# Reading a minibinder's interface with a Spirochaetota repressor

The target is a transcriptional repressor from Spirochaetota, possibly a single domain of it.

Target sequence: MRTTIQRKVILEQLHTHTDHPGADTIYSEVRQILPRISLGTVYRNLDVLANKGIIQRLEVGGDHAHFDPNPAIHPHFFCTHCRQVSDLKWKNGTSPAWTEIIDSESLKSVNINGGTLVLEGVCAECSAEDK

Starting minibinder, 86 residues: SREFERRLRRFFRRFERLLRENGLSEREIRRALEIARKQVDWMMNADDDEDDDEEMDEFNELMRPVNEEELQPVLLDNFDMLRRFR

A model of the two together, with the target as the first chain:
Amino acid sequence: MRTTIQRKVILEQLHTHTDHPGADTIYSEVRQILPRISLGTVYRNLDVLANKGIIQRLEVGGDHAHFDPNPAIHPHFFCTHCRQVSDLKWKNGTSPAWTEIIDSESLKSVNINGGTLVLEGVCAECSAEDK
Amino acid sequence: SREFERRLRRFFRRFERLLRENGLSEREIRRALEIARKQVDWMMNADDDEDDDEEMDEFNELMRPVNEEELQPVLLDNFDMLRRFR
């Protein structure tokens, strides 16, 4: 099954990353293993994996989607200068319940299916370079 | 929708121009566009399990002379657009 093998290789390659790569980065790496794969196939498989909750899709900064192999909700940081995405950690290692941080009357009108926190700013490296 | 159709036509104009600038023949361009239209249908159907392996191999061969640094952003813009309208 060509599609099953393709998806396995794509997922395994994504799991080597901690830097939230785009589909183009994954494509460049996967085609070293599967030389006939297309960018469209890579993108479609990442999309399927994200929709299934096996990985996370991050849409930040107006850039093409980034992908995180960790499906667990955790906060991220986006640097508006260098445009890199990095991991942040919940203070106690686990996400707070939404009712602990959001007004519960607001929550009554919605059906929460998920979410994440993305903070934006300038990373330490970019701030130091401006000096 | 009208917005989707407008954006899709914009993609096909960009893609066709890129192929021509990278030296594909008119026959090669027509075939690449035909496969790309099937790719759009495949991407819009969230339940479709399989692409056509032979056509994707043919598409990859047609794309081989195209500058990847120019091609990848065009394709990614379209894939993102298709996902948002799906």

The site centres on a target helix carrying L39, G40, Y43, R44 and D47. Around it lie the target's H64 loop, the strand residue R57 and further arginines, including R2, R31 and R36. The binder meets this surface with its second, third and fourth helices and an acidic loop.

Every structure here is computed, and every effect on binding is a prediction from a model's assessment of the interface, not a measurement. Each round makes substitutions in the parent sequence, meaning the best binder so far, and only a predicted improvement is carried forward.

## Helix 4 and the binder's tail

Round 1 changes F to M at position 79 and R to E at position 83, both in helix 4. F79 rests against the target's L39, G40 and Y43, while R83 touches target D47 and R57 and forms a salt bridge with E59. Next to the parent sequence, the variant is predicted to bind far worse. The model cannot place it reliably. Losing a flat ring over the target's glycine may matter, but the two substitutions cannot be separated.

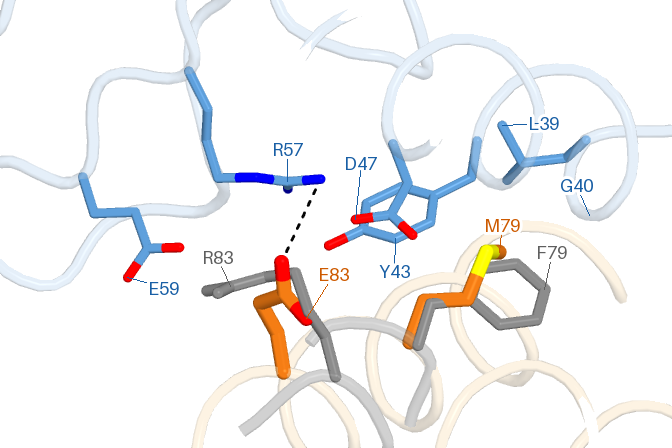
R to E at position 83 and F to M at position 79, with old side chains gray, new ones orange, and target L39, G40, Y43, D47, R57 and E59 blue. Here and below, any dashes link polar atoms that lie close in one sampled model; the description keeps to bonds found in a majority of the models.

Round 2 changes only R to Q at position 83, removing a positive charge that sits near both target E59 and target R57. From what the model says, this likely has little effect on binding. Q83 lies against R57, and binder D80 gains contact with target H64. Losing an attraction and a repulsion together may roughly cancel out.

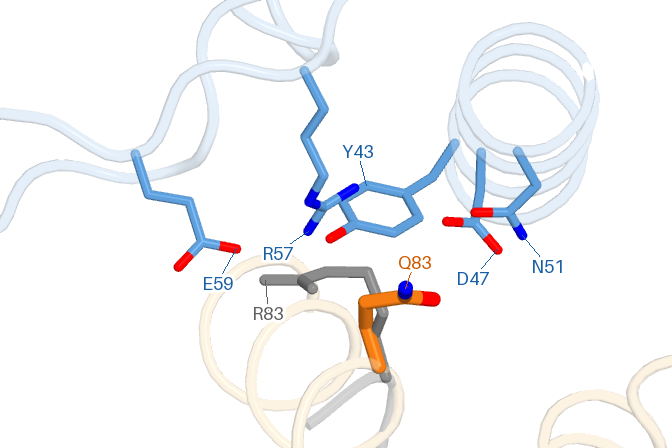
R to Q at position 83, near target D47, R57 and E59.

Round 3 changes L to K at position 76 and R to D at position 86. L76 nestles among target D24, L39, Y43 and H64; the terminal R86 pairs with target D47, close to the like-charged R44. With these substitutions, computed binding comes out far weaker than for the parent sequence. No dependable complex emerges. Burying a lysine is plausibly costly, though the reversed charge at the tail could contribute.

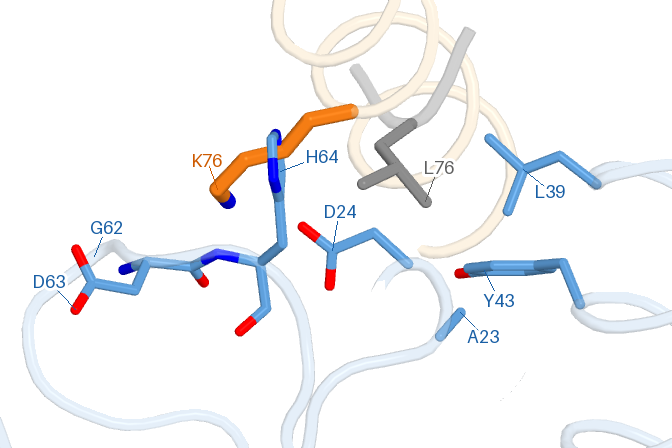
L to K at position 76, overlaid on the earlier design's pose, among target D24, L39, Y43 and H64.

Round 4 changes L to F at position 75, which leans on target L39, and R to K at position 86, the partner of target D47. Bearing both, the binder is predicted to bind less strongly. F75 only grazes L39, K86 finds no lasting partner, and binder D48 loses its backbone hydrogen bond to target R44. Keeping a residue's chemical class apparently does not guarantee its fit, though either substitution could be responsible.

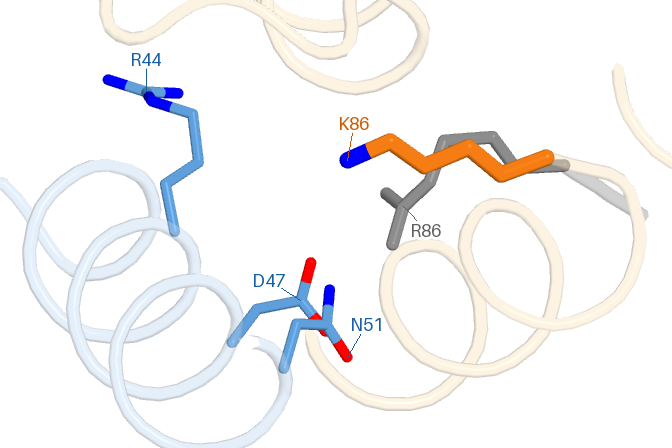
R to K at position 86, beside target R44, D47 and N51.

Round 5 changes E to H at position 50 and R to W at position 86. E50, in the acidic loop, just brushes target T3, and R86 has its salt bridge to target D47. If both are introduced, the predicted verdict is severe impairment. The variant's placement is too uncertain for contacts to explain why.

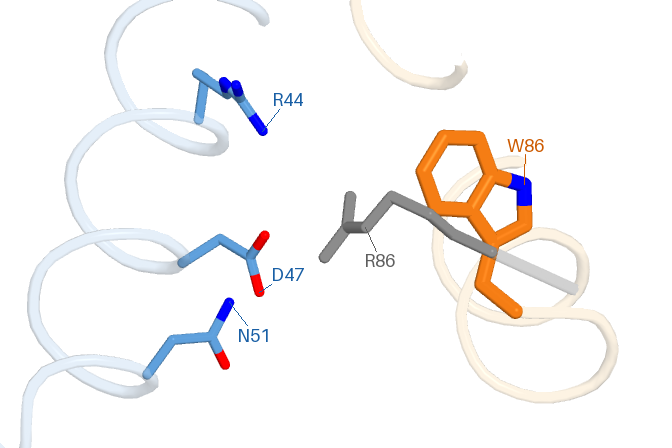
R to W at position 86, overlaid on the earlier design's pose, near target R44 and D47.

## Around the target's central helix

Round 6 changes W to E at position 42 and N to W at position 60. W42, in helix 2, lies against target R44; N60, in helix 3, hydrogen-bonds to the backbone of target R36 and touches S38. As for this pair, the model expects much looser binding. It settles on no trustworthy arrangement. Tryptophan offers arginine a broad ring face and asparagine suits an exposed backbone, so either loss could hurt.

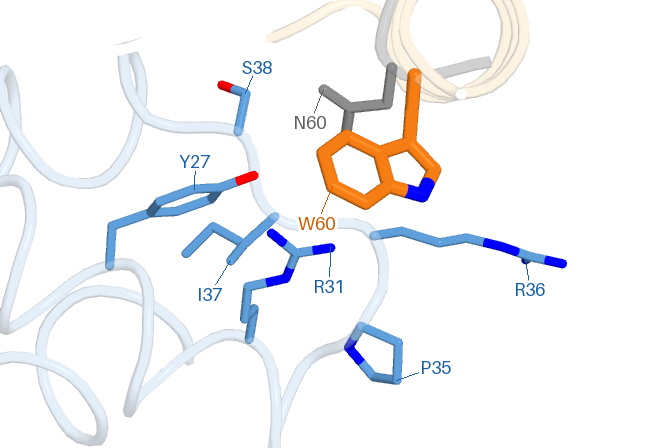
N to W at position 60, near target R36, I37 and S38.

Round 7 changes M to E at position 43 and R to Y at position 84. M43 presses on target Y43 and R44, whereas R84 hardly reaches target E59. Compared with the parent sequence, the variant binds far worse in the prediction. It has no reliable docking position. A charge replacing methionine's nonpolar contact is a reasonable suspect, but is not tested alone.

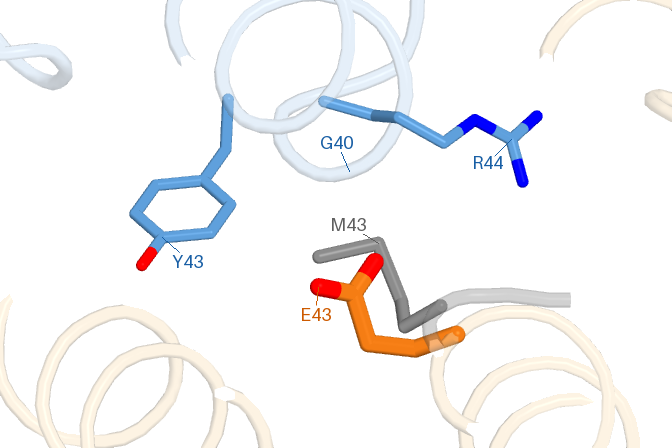
M to E at position 43, beside target G40, Y43 and R44.

Round 8 changes E to G at position 50, at the fringe of target T3, and Q to I at position 72, where helix 4 meets target L39. According to the model, the pair likely enhances binding, and both enter the parent sequence. G50 has no persistent contact here, while I72 touches target Y27 as well as L39. A nonpolar side chain probably suits that patch, although glycine's flexibility may also help.

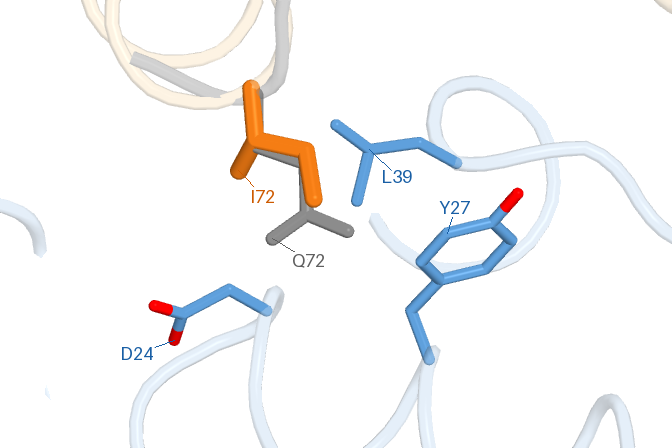
Q to I at position 72, near target D24, Y27 and L39.

## The polar patch at target R57

Round 9 changes R to H at position 83, where arginine contacts target D47, R57 and E59. With histidine, predicted binding comes out stronger, so H83 joins the parent sequence. It hydrogen-bonds to target D47 and R57. Elsewhere, the binder's own D47 gains a backbone hydrogen bond to target R44, and binder D48 forms salt bridges with target R7 and K52. Since glutamine also removes the charge without a predicted benefit, histidine's hydrogen bonds are a likelier explanation than relief of repulsion alone.

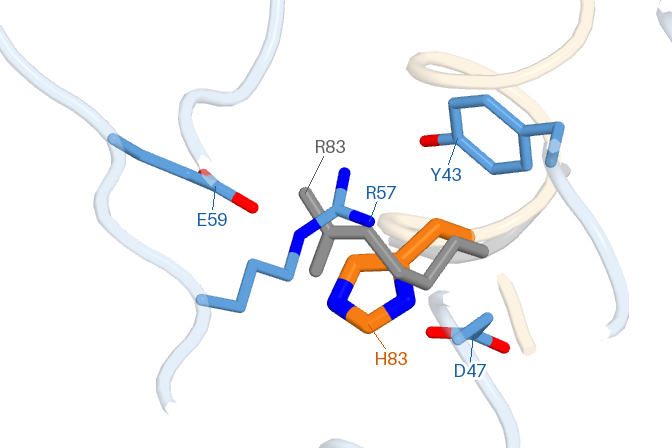
R to H at position 83, with target D47, R57 and E59.

Round 10 changes D to N at position 80. In the current parent sequence, D80 forms a salt bridge with target R57, hydrogen-bonds to Y43 and the A65 backbone, and touches H64. Carrying asparagine, the binder is expected to bind far less strongly. N80 stays among the same neighbours, but loses the Y43 hydrogen bond and holds R57 by a neutral one. The two side chains are almost the same shape, which points to the charged carboxylate as the important feature.

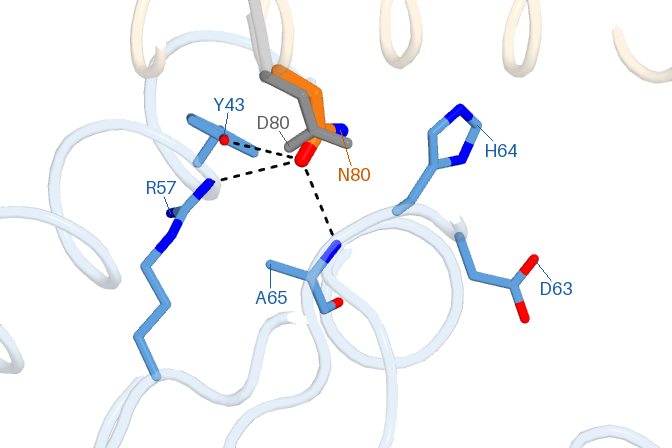
D to N at position 80, among target Y43, R57, H64 and A65.

Round 11 changes D to W at position 80, replacing the same link to target Y43 and R57. If tryptophan is introduced, the computed verdict is a large impairment. The ring lies against target E59, H64 and A65 instead, and hydrogen bonds disappear from binder H83 to target D47 and from binder D51 to target T41. Added bulk seems unable to replace aspartate's polar interactions.

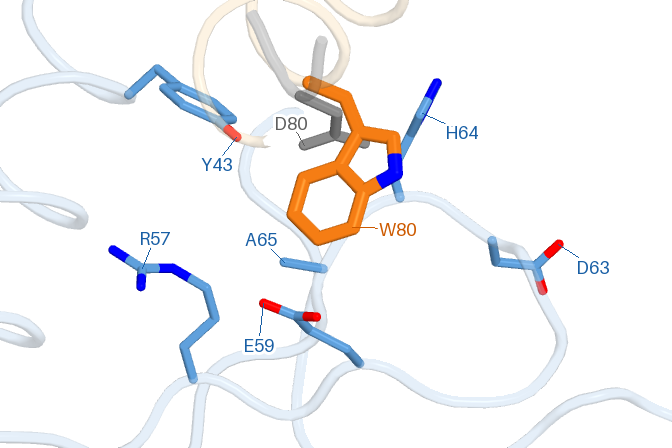
D to W at position 80, near target R57, E59, H64 and A65.

Round 12 changes D to A at position 80 and R to S at position 86, the salt-bridge partners of target R57 and D47 respectively. For this combination, the prediction is much looser binding. A80 scarcely reaches target Y43 and H64, S86 holds nothing steadily, and binder W42 loses contact with target G40. The result fits a need for aspartate at 80, with the tail's share unresolved.

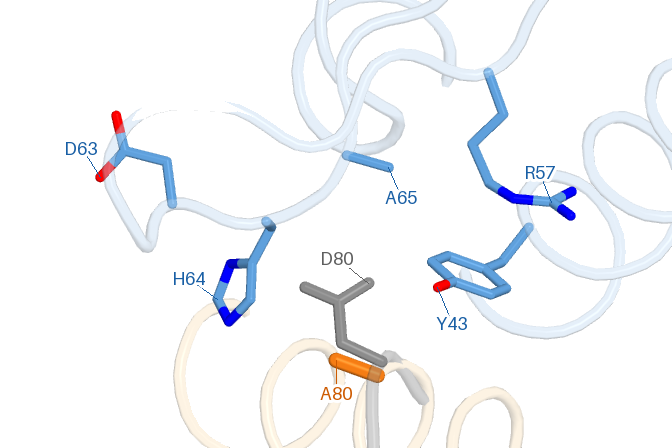
D to A at position 80, with target Y43, R57 and H64.

## The acidic loop and helix 3

Round 13 changes D to P at both positions 52 and 53. D52 has no stable partner, while D53 forms a salt bridge with target R2. Set beside the parent sequence, the variant is predicted to bind better, and both prolines are kept. P52 lightly brushes target R2, T3, Q6 and T41, and P53 grazes R2. Binder D49 now pairs with target R7, while binder D48 trades its salt bridges for packing against target V48 and K52. Proline restricts the backbone, so the pair may hold the loop in a useful shape.

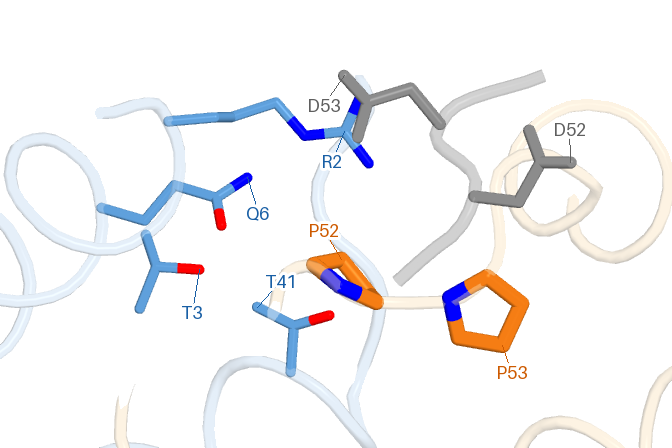
D to P at positions 52 and 53, with the old binder overlaid on the new pose, near target R2, T3, Q6 and T41.

Round 14 changes D to Q at position 57, a helix 3 residue paired with target R36. The model suggests that binding is likely unaffected. Q57 rests against R36 instead, so this salt bridge appears dispensable.

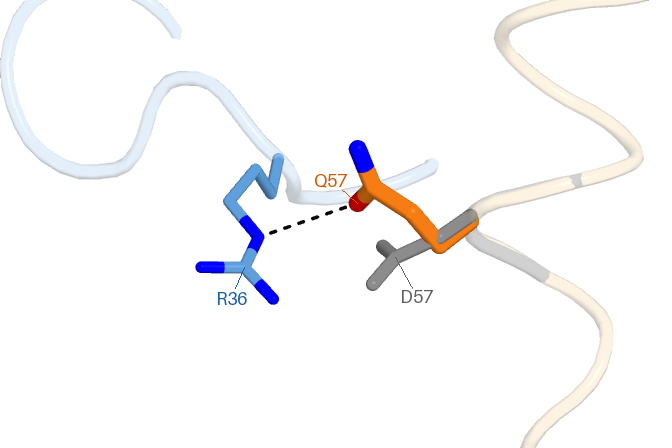
D to Q at position 57, beside target R36.

Round 15 changes A to D at loop position 46 and P to N at position 73 in helix 4, which only skim target R44 and H64 respectively. With both, modelled binding comes out about equal to that of the parent sequence. D46 finds no steady partner and N73 remains marginal, suggesting that an acid near an arginine is not automatically useful.

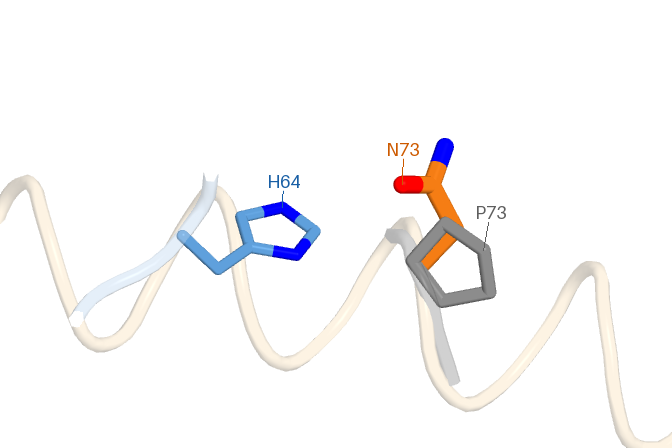
P to N at position 73, beside target H64.

Round 16 changes D to M at position 57, the partner of target R36, and P to V at position 73, at the edge of target H64. Bearing these, the binder has essentially unchanged predicted strength. M57 lies along R36 and V73 grazes H64, while binder H83 loses packing against target D47. Both substituted positions appear tolerant.

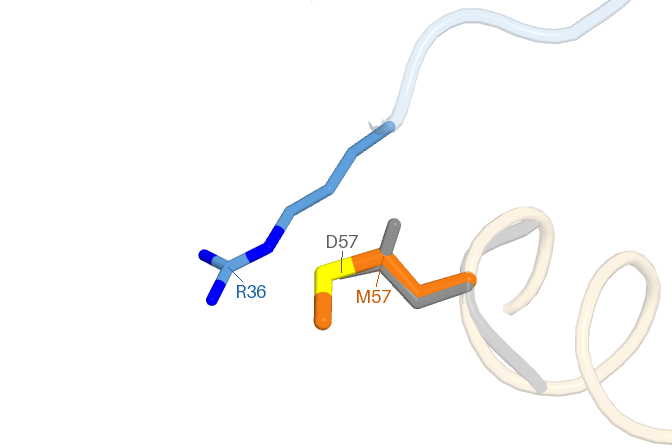
D to M at position 57, next to target R36.

## Along helices 2 and 4

Round 17 changes Q to E at position 39, in helix 2 and in faint contact with target S38, G40 and T41. If glutamate is introduced, the predicted verdict is no appreciable change. The same light contacts remain, and none offers the new charge a positive partner, which may explain the indifference.

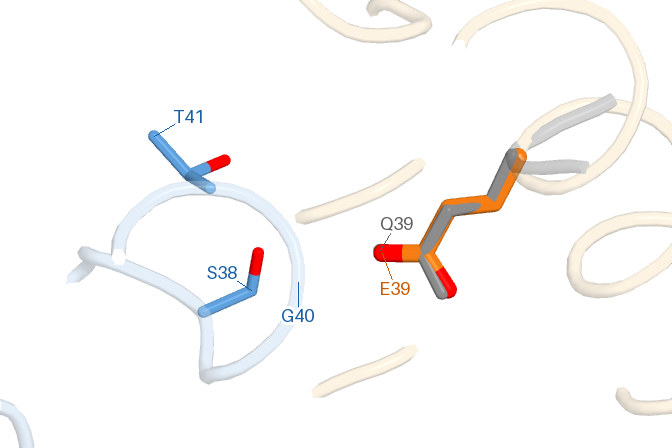
Q to E at position 39, near target S38, G40 and T41.

Round 18 changes W to Q at position 42 and D to K at position 80. W42 now sits against target T41 and R44, and D80 engages target Y43, R57 and H64. Regarding this pair, the model predicts a far looser hold. It yields no credible placement. Lysine would bring a positive charge toward R57, and losing the tryptophan may add to the cost.

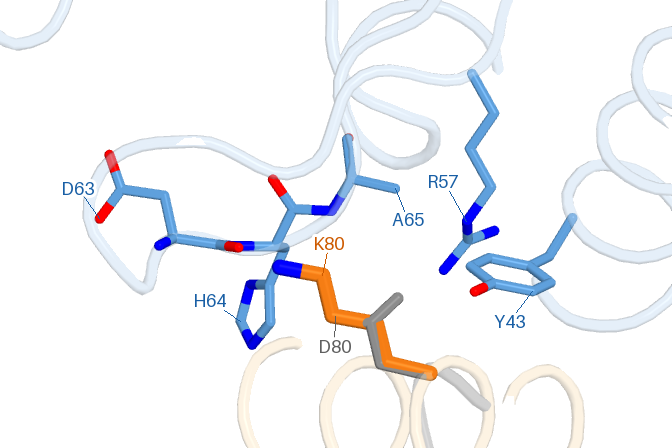
D to K at position 80, overlaid on the earlier design's pose, near target Y43, R57 and H64.

Round 19 changes I to L at position 72, which in the current parent sequence contacts target L39. Next to that parent, the variant is predicted to bind about equally well. L72 touches target Y27 and L39, so either branched nonpolar side chain seems adequate. Isoleucine stays.

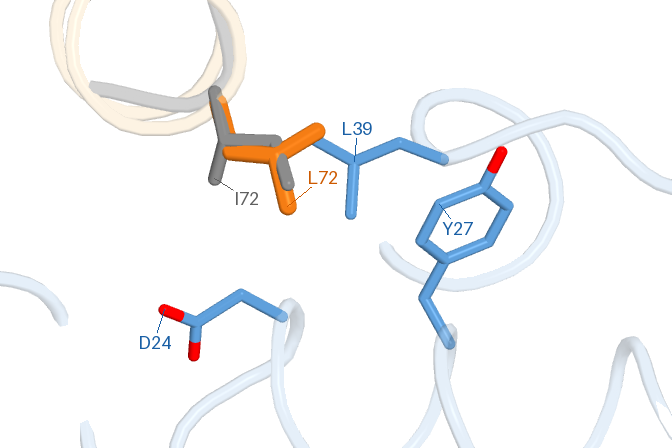
I to L at position 72, with target D24, Y27 and L39.

## The interface as a whole

The best design is the parent sequence set in round 13. It differs from the start by G50, P52, P53, I72 and H83, and is predicted to bind far better, with a confidently modelled interface.

Final sequence: SREFERRLRRFFRRFERLLRENGLSEREIRRALEIARKQVDWMMNADDDGDPPEEMDEFNELMRPVNEEELIPVLLDNFDMLHRFR

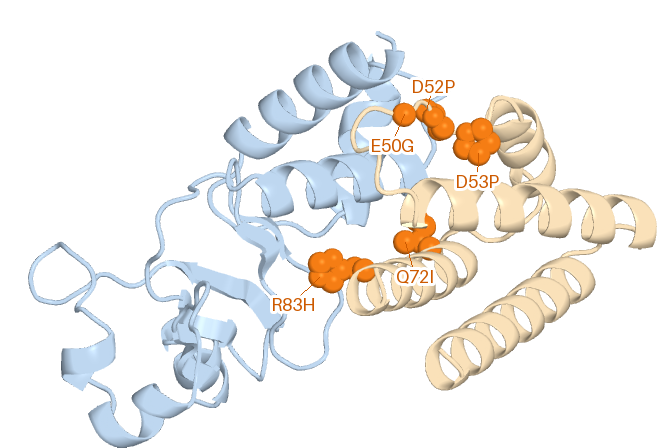
The final complex, with the target pale blue, the binder pale orange and side chains that differ from the start as orange spheres.

The predictions favor a nonpolar face on helix 4, with isoleucine or leucine at 72 alongside L75, L76 and F79, covering the target's L39 and Y43 region. Beside it they favor aspartate at 80, linking target Y43 and R57, and histidine at 83, linking target D47 and R57. Those two preferences are the best supported, because single substitutions isolate them.

They also favor keeping binder W42 and M43 against target R44, N60 at the backbone of target R36, and R86 at the tail, although its salt bridge is absent from the final model. Like the case for L75, L76 and F79, this rests on paired substitutions. The loop fares best with glycine and prolines among its remaining acids, while binder positions 39, 46, 57 and 73 tolerate the replacements tried. What the predictions discourage is putting charge into the nonpolar contacts, stripping away the aromatic rings and, most clearly, giving up the aspartate at position 80.